Swapping side chains on a minibinder for a bacterial sigma factor

The target was an RNA polymerase sigma-70 factor (ECF subfamily) from Pedobacter cryoconitis.

Target sequence: MQNVHDDKELFAQIVNGDRKSFDLLFLKYHTALIGFCKSGGCEENDAEDAVSDLFLDLWLRRSTIAIHTSLRAYLYAALRNKINNLYRNNQGISYLTTEYADQLPDADLSRPDEKLFLKDRTKMIEYIITGLPEQTKIVFLLKWKHHLSDKEIAETLNKSLPTVRTMVYRAILYIRDKITFVK

Starting binder sequence: PEVDITIPPEFPAFAYVLARRAIRLVKREYPDADLQVYVRRRGDGTDYVRVIINPPDGRRRVREFDFAELMQ

Modelled complex:
Amino acid sequence: MQNVHDDKELFAQIVNGDRKSFDLLFLKYHTALIGFCKSGGCEENDAEDAVSDLFLDLWLRRSTIAIHTSLRAYLYAALRNKINNLYRNNQGISYLTTEYADQLPDADLSRPDEKLFLKDRTKMIEYIITGLPEQTKIVFLLKWKHHLSDKEIAETLNKSLPTVRTMVYRAILYIRDKITFVK
Amino acid sequence: PEVDITIPPEFPAFAYVLARRAIRLVKREYPDADLQVYVRRRGDGTDYVRVIINPPDGRRRVREFDFAELMQ
Repeated sequence: MQNVHDDKELFAQIVNGDRKSFDLLFLKYHTALIGFCKSGGCEENDAEDAVSDLFLDLWLRRSTIAIHTSLRAYLYAALRNKINNLYRNNQGISYLTTEYADQLPDADLSRPDEKLFLKDRTKMIEYIITGLPEQTKIVFLLKWKHHLSDKEIAETLNKSLPTVRTMVYRAILYIRDKITFVK
Repeated sequence: PEVDITIPPEFPAFAYVLARRAIRLVKREYPDADLQVYVRRRGDGTDYVRVIINPPDGRRRVREFDFAELMQ
């Protein structure tokens, strides 16, 4: 079953007041949405509160919510808005709240052991992600970790589709350049 | 501050959403308290959230929220 097809059916049932469909949607997205918050530096309890509040708002407003691109794009955009409101005067969550900043926190651990690079490609990709410019990091996470389309990313980030396509292209080049350290 | 949530497996995922809402309401009055949160069902079938509030310098307190209250 395709995720888009299931989401459309689930939301239609949620609009009709079906709580089982709400539970299925919550279970489908909860872990991924928490992970997205935490990747931006959000503390565990704040992430849980934001995601839970998002789903409560979805339920309470189910009859009036306008879905433009997809339910997934709506969820990620709404989550970003809730995190922005929670940290309005806080500068600790840069990639979720700072669209103009292109810097990552310096988590510069000196290069990992070469043995680690040889044994775990997942760990290498996670290391490369920590080195991404902030705008590139959010686009990469949404595209490859959270499986959003370019159109869905544009809605989530409130950016034009051409801008997002450029950001996706730049993310691909950055990661490819970091991986080509092999001869 | 610590927050422990206990939801028996017979409750739907929606119960977790309501438990988190109850936590937010309690933290407005007790921001530094440790919370123990239980989702329970009364003998009459009413579902509710019970929050045990342990302030660092204060007495233990208990707040209860019916699901119906939290859904408003």

All structures and binding effects here came from computation, with nothing measured in the lab.

The first design, V17Y/R20Y, sharply reduced predicted binding compared with the starting binder, which remained the reference. The binder's V17 had nestled among the target's F22, F26 and L56, while its R20 formed a salt bridge with the target's D49. The variant could not be placed reliably on the target. Crowding around position 17 or loss of the charge pair could each have been responsible.

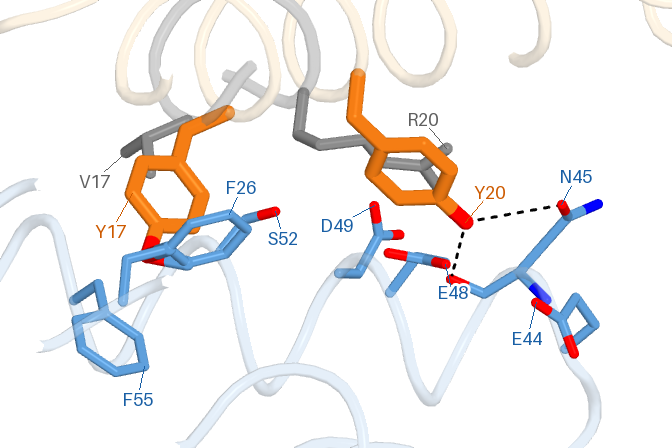
V17Y/R20Y near the target's F26, E48, D49 and S52, with old side chains in gray, new ones in orange and target residues in blue. Only one of the repeated predictions is pictured each time, with dashes for its possible hydrogen bonds; only those that persist from model to model count as bonds in the text.

With A13K/F14L, computed binding went up, and this design became the reference. Like the alanine before it, K13 lay against the target's D23, F26 and L27, and it gained a backbone hydrogen bond to D23, a role previously filled by position 14. L14 kept the phenylalanine's contacts with the target's F22 and W59. A lysine may suit the acidic neighbor, though no salt bridge appeared and neither swap could be credited alone.

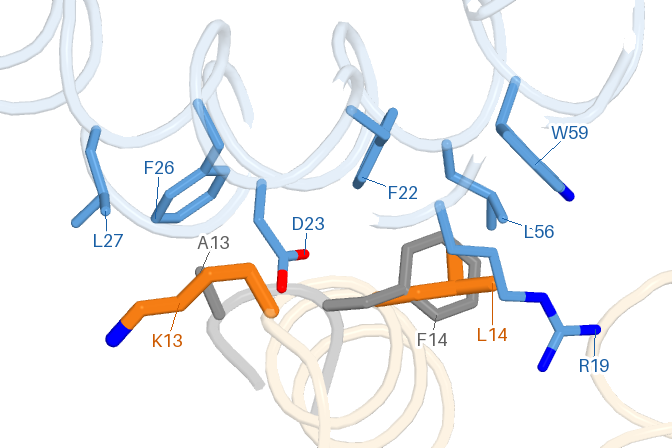
A13K/F14L beside the target's F22, D23, F26, L27 and W59.

P12L/R20A was predicted to be very harmful, leaving no dependable model of the complex. The binder's P12, in a loop, had only grazed the target's D23, whereas R20 had rested against E48 and S52 and paired with D49. Alanine has neither that reach nor that charge, making it the likelier culprit.

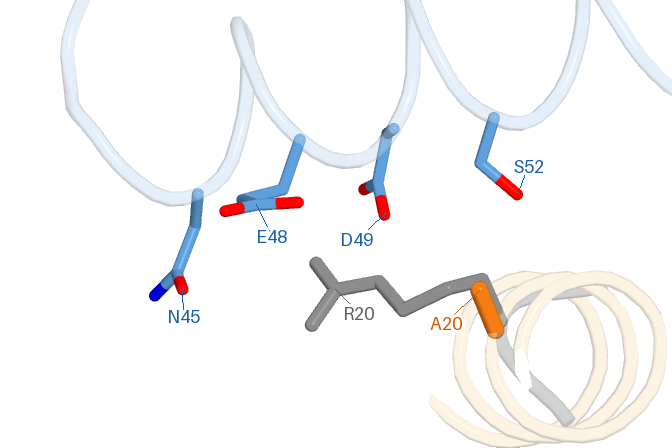
R20A laid onto the earlier design's pose, with the target's N45, E48, D49 and S52.

Computed binding also fell steeply with R20E/M71L, and the binder's position became uncertain. Glutamate at 20 would bring a negative charge toward the target's E48 and D49, plausibly turning attraction into repulsion. The swap at 71, which had touched the target's L60, was chemically much milder.

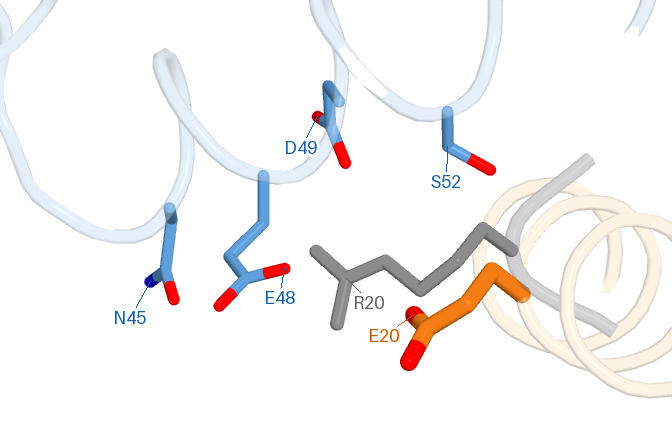
R20E with the target's N45, E48, D49 and S52.

P12H/R24Y was predicted to destabilize the complex severely. The binder's R24 had made a salt bridge with the target's D53 and a hydrogen bond to the backbone of D49. No trustworthy arrangement emerged for the variant, but tyrosine cannot supply that positive charge, which probably mattered more than the change at the lightly engaged position 12.

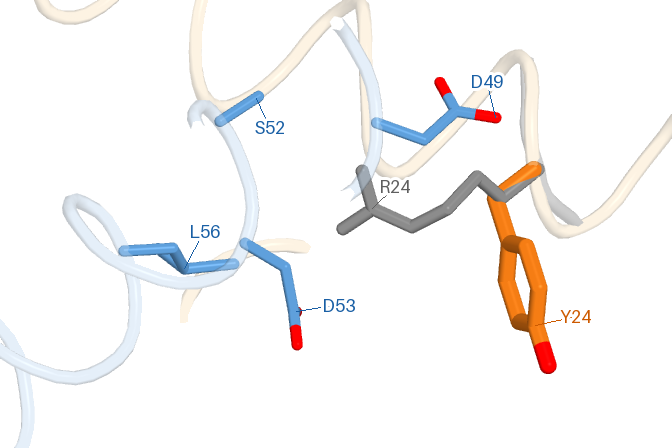
R24Y laid onto the earlier design's pose, near the target's D49, S52 and D53.

Predicted binding was reduced by P12Y/R20H. Y12 skimmed the target's D23 much as proline had. H20 still reached the target's S52 but gave up the contact with E48 and the salt bridge with D49, as might be expected of a shorter, mostly neutral side chain. New contacts from the binder's K13 to the target's F22, and from its L18 to L56, evidently did not compensate.

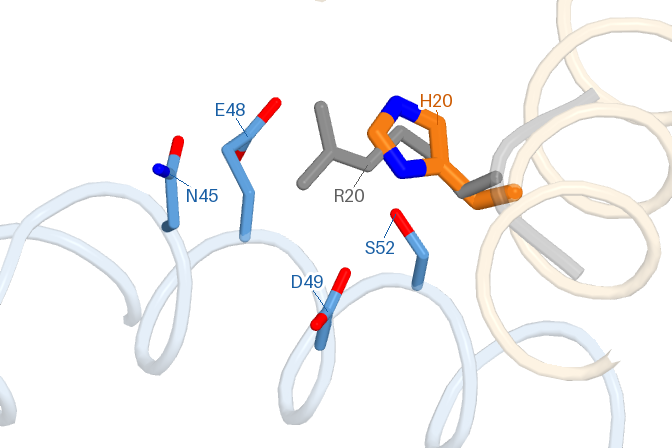
R20H facing the target's E48, D49 and S52.

V3I/M71L was predicted to be helpful and became the new reference. The binder's V3, on a strand, had made no lasting contact, and the slightly larger isoleucine just brushed the target's N45. L71 met the target's L60 as methionine had. Such small differences did little to explain the gain.

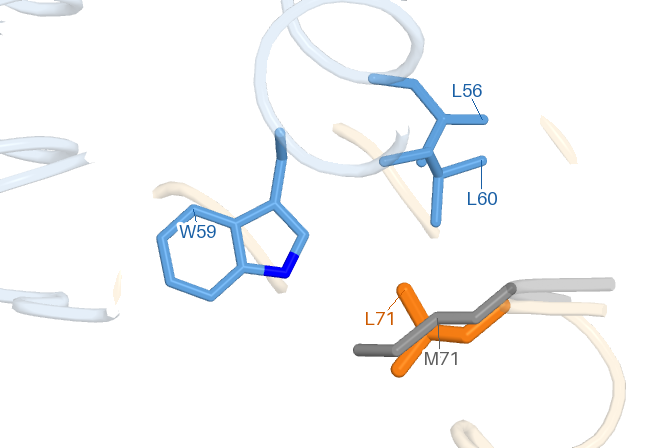
M71L near the target's L56, W59 and L60.

P1I/Y16F brought a large drop in computed binding. Position 1 stayed clear of the target before and after. The binder's F16 still leaned on the target's F26, but without the tyrosine hydroxyl it could not hydrogen bond to E48, and the binder's R24 also lost a hydrogen bond to S52. The missing hydroxyl was the most plausible cause, since tyrosine could serve an aromatic neighbor and an acidic one at once.

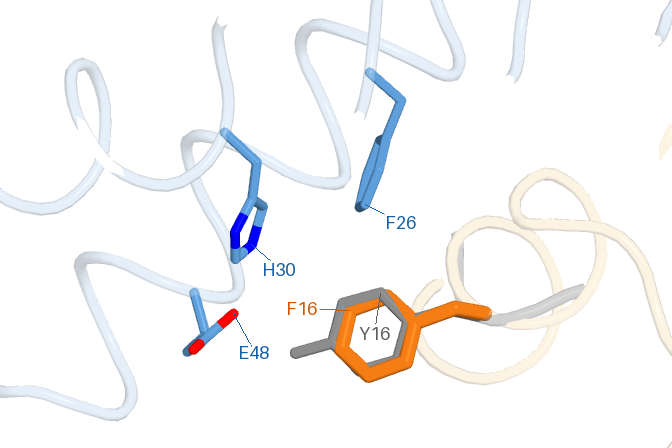
Y16F with the target's F26, H30 and E48.

On its own, R20W was predicted to stabilize the complex, and it was carried into the reference. Tryptophan gave up the arginine's salt bridge but spread across the target's N45, E48, D49 and S52. The binder's R24 took over the pairing with D49, and its V17 gained contact with the target's F55, although R24 lost its hydrogen bond to S52 and L71 drew away from L60. Broad coverage at position 20 apparently outweighed charge, perhaps because a neighboring arginine could satisfy the acid.

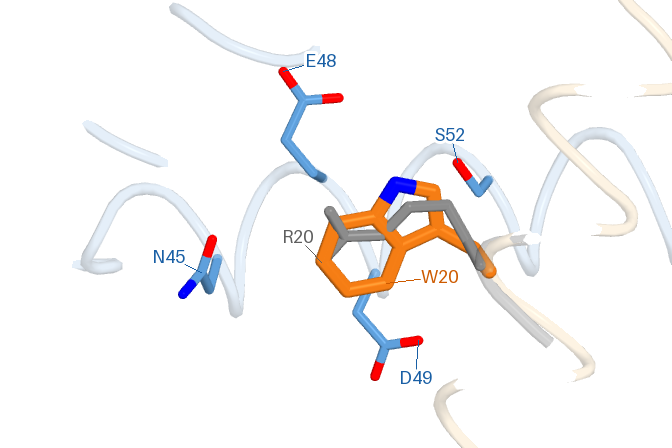
R20W against the target's N45, E48, D49 and S52.

For W20R/R21F, predicted binding was greatly reduced. The restored R20 paired with the target's D49 again and hydrogen bonded to N45, while the binder's R24 lost both its salt bridge and its hydrogen bond to D49. F21 touched the target's L56 just as arginine had. Undoing the tryptophan presumably explained part of the loss, and the phenylalanine may have added to it.

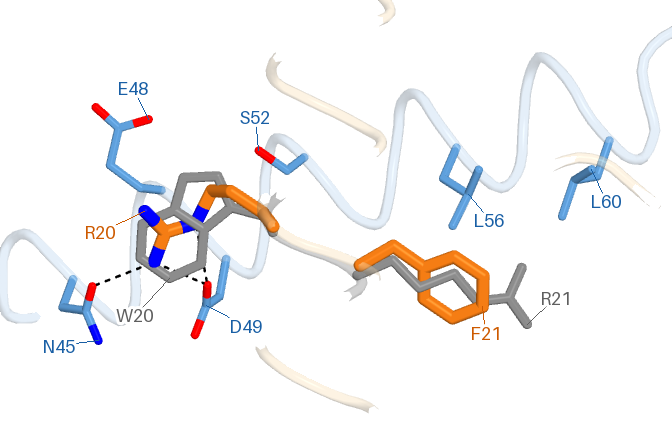
W20R/R21F near the target's E48, D49, S52 and L56.

L14V/L18A was predicted to be strongly harmful. The binder's L14 had spanned the target's R19, F22 and W59, but valine reached only F22. Alanine at 18 lost a faint contact with the target's L56, and the binder's V17 slipped away from S52 and F55. Shrinking both side chains seemed to loosen the fit along the hydrophobic patch.

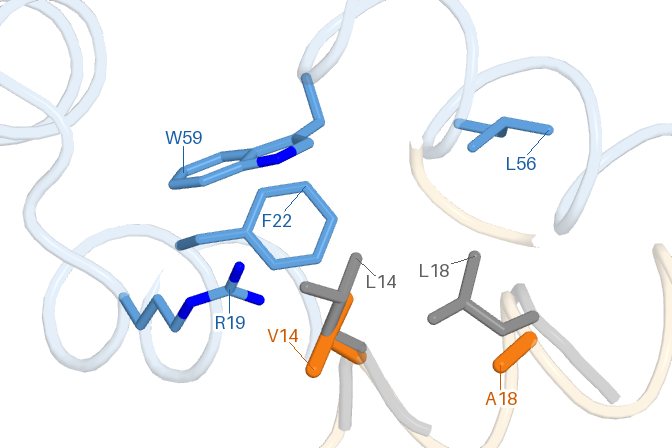
L14V/L18A with the target's R19, F22, L56 and W59.

Computed binding went far down with W20E/R24K, and no convincing complex was found. Glutamate replaced a broad ring with a negative charge beside the target's E48 and D49. Lysine kept the positive charge at 24, but may have been less able than arginine's forked tip to engage both D49 and D53 on the target. The two effects could not be separated.

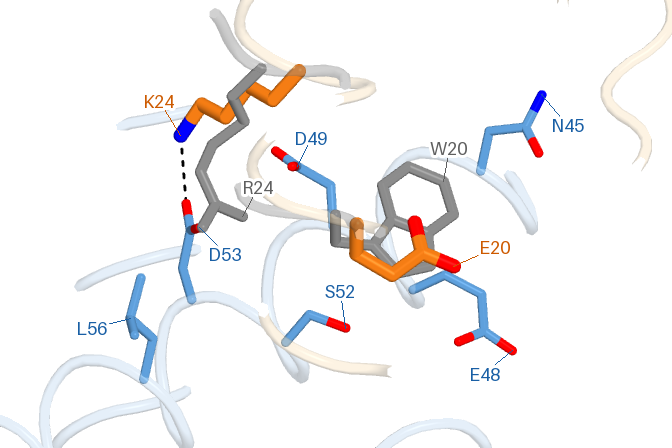
W20E/R24K near the target's E48, D49, S52 and D53.

The single swap L14A was predicted to destabilize the complex substantially. Alanine sat against the target's F22, D23 and F26 and no longer reached R19 or W59. The disturbance spread, with the binder's Y16 losing its hydrogen bond to E48 and its V17 losing touch with F22. Position 14 therefore appeared to need enough hydrophobic length to reach the target's W59, which leucine and phenylalanine had and valine and alanine lacked.

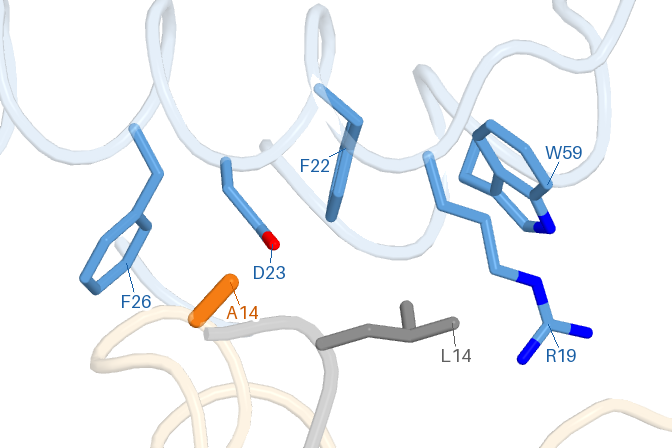
L14A beside the target's R19, F22, D23, F26 and W59.

I3V/R21K left predicted binding essentially unchanged, so the reference stayed as it was. V3 contacted the target's N45 as I3 did in the reference, and K21 preserved the contact with the target's L56. Lysine and arginine both have long hydrocarbon stems, which may be what that leucine was using.

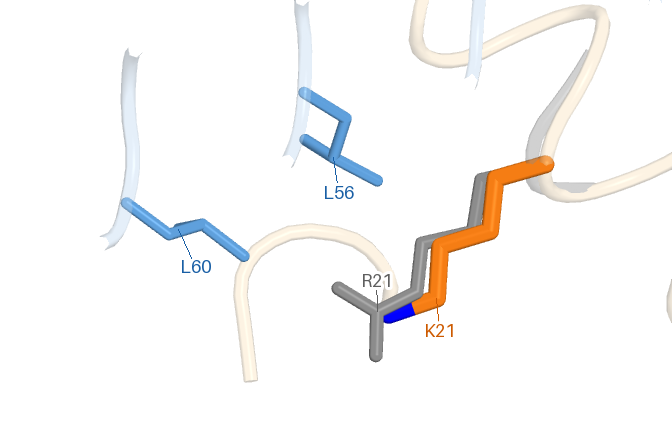
R21K near the target's L56 and L60.

K13H was predicted to be harmless but brought no clear gain, and lysine was retained. Histidine kept the backbone hydrogen bond to the target's D23 and the contacts with D23, F26 and L27. A full positive charge thus seemed unnecessary here.

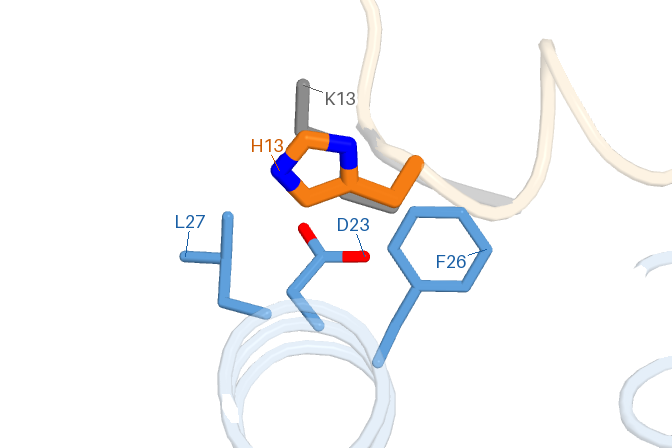
K13H with the target's D23, F26 and L27.

W20V/R21Q lowered computed binding by a wide margin. Valine touched only the target's S52, abandoning N45, E48 and D49, and the binder's R24 lost its salt bridge and hydrogen bond to D49. Q21 still met the target's L56, and the binder's L71 returned to L60. The contacts pointed mainly to the small side chain at 20, although the glutamine was not tested alone.

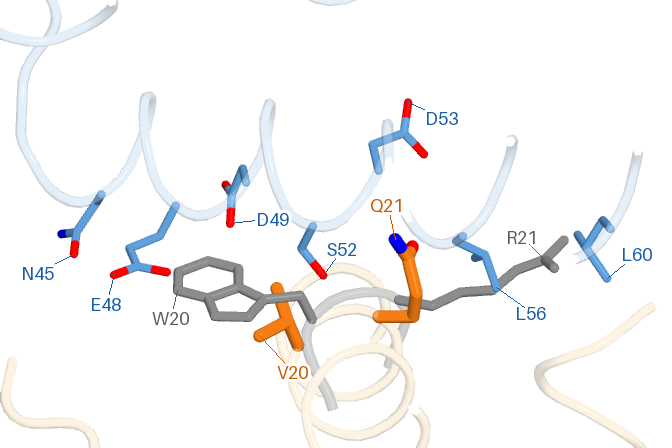
W20V/R21Q facing the target's N45, E48, D49, S52 and L56.

Predicted binding was about the same with P1S, which was not kept. Proline and serine alike made only glancing contact with the target's N45, so this end of the binder seemed to contribute little.

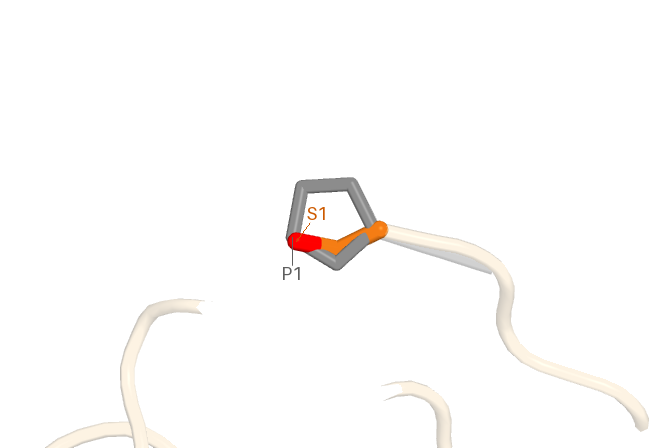
P1S, with no target residue close enough to be drawn.

The best design overall was the reference established by R20W. It carried V3I/A13K/F14L/R20W/M71L, and its predicted binding was greatly improved over the start, with a confidently modelled interface.

Final binder sequence: PEIDITIPPEFPKLAYVLAWRAIRLVKREYPDADLQVYVRRRGDGTDYVRVIINPPDGRRRVREFDFAELLQ

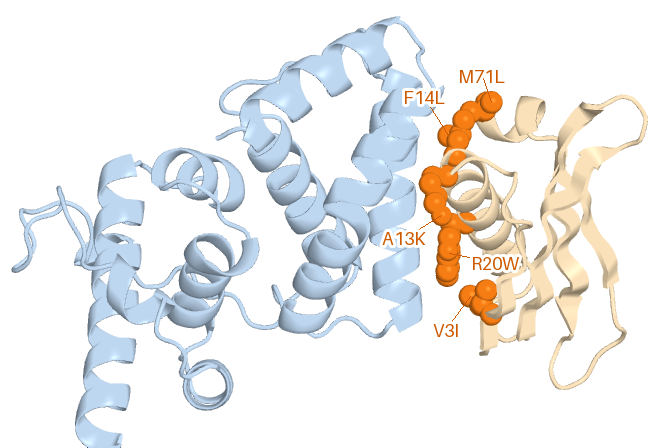
The whole final complex, with the target in pale blue, the binder in pale orange and the side chains that differ from the start as orange spheres.

For this target, the predictions favored a binder helix with a hydrophobic stretch followed by residues suited to an acidic patch. In the hydrophobic stretch, they favored a side chain at 14 long enough to reach the target's F22 and W59, such as leucine. The best design also kept a compact valine at 17 among the target's F22, F26, F55 and L56, and a tyrosine at 16 that joined contact with F26 to a hydrogen bond with E48. Position 13 accepted lysine or histidine, and 21 appeared to accept arginine or lysine beside the target's L56.

At the acidic patch, the predictions favored tryptophan at 20, ahead of arginine, with an arginine at 24 pairing with the target's D49 and D53. The clearest thing to avoid was shrinking position 14 to alanine. Small or acidic residues at 20, tyrosine at 17, phenylalanine at 16 or 21, and replacements for R24 also featured in designs with much weaker predicted binding, though always alongside a second swap.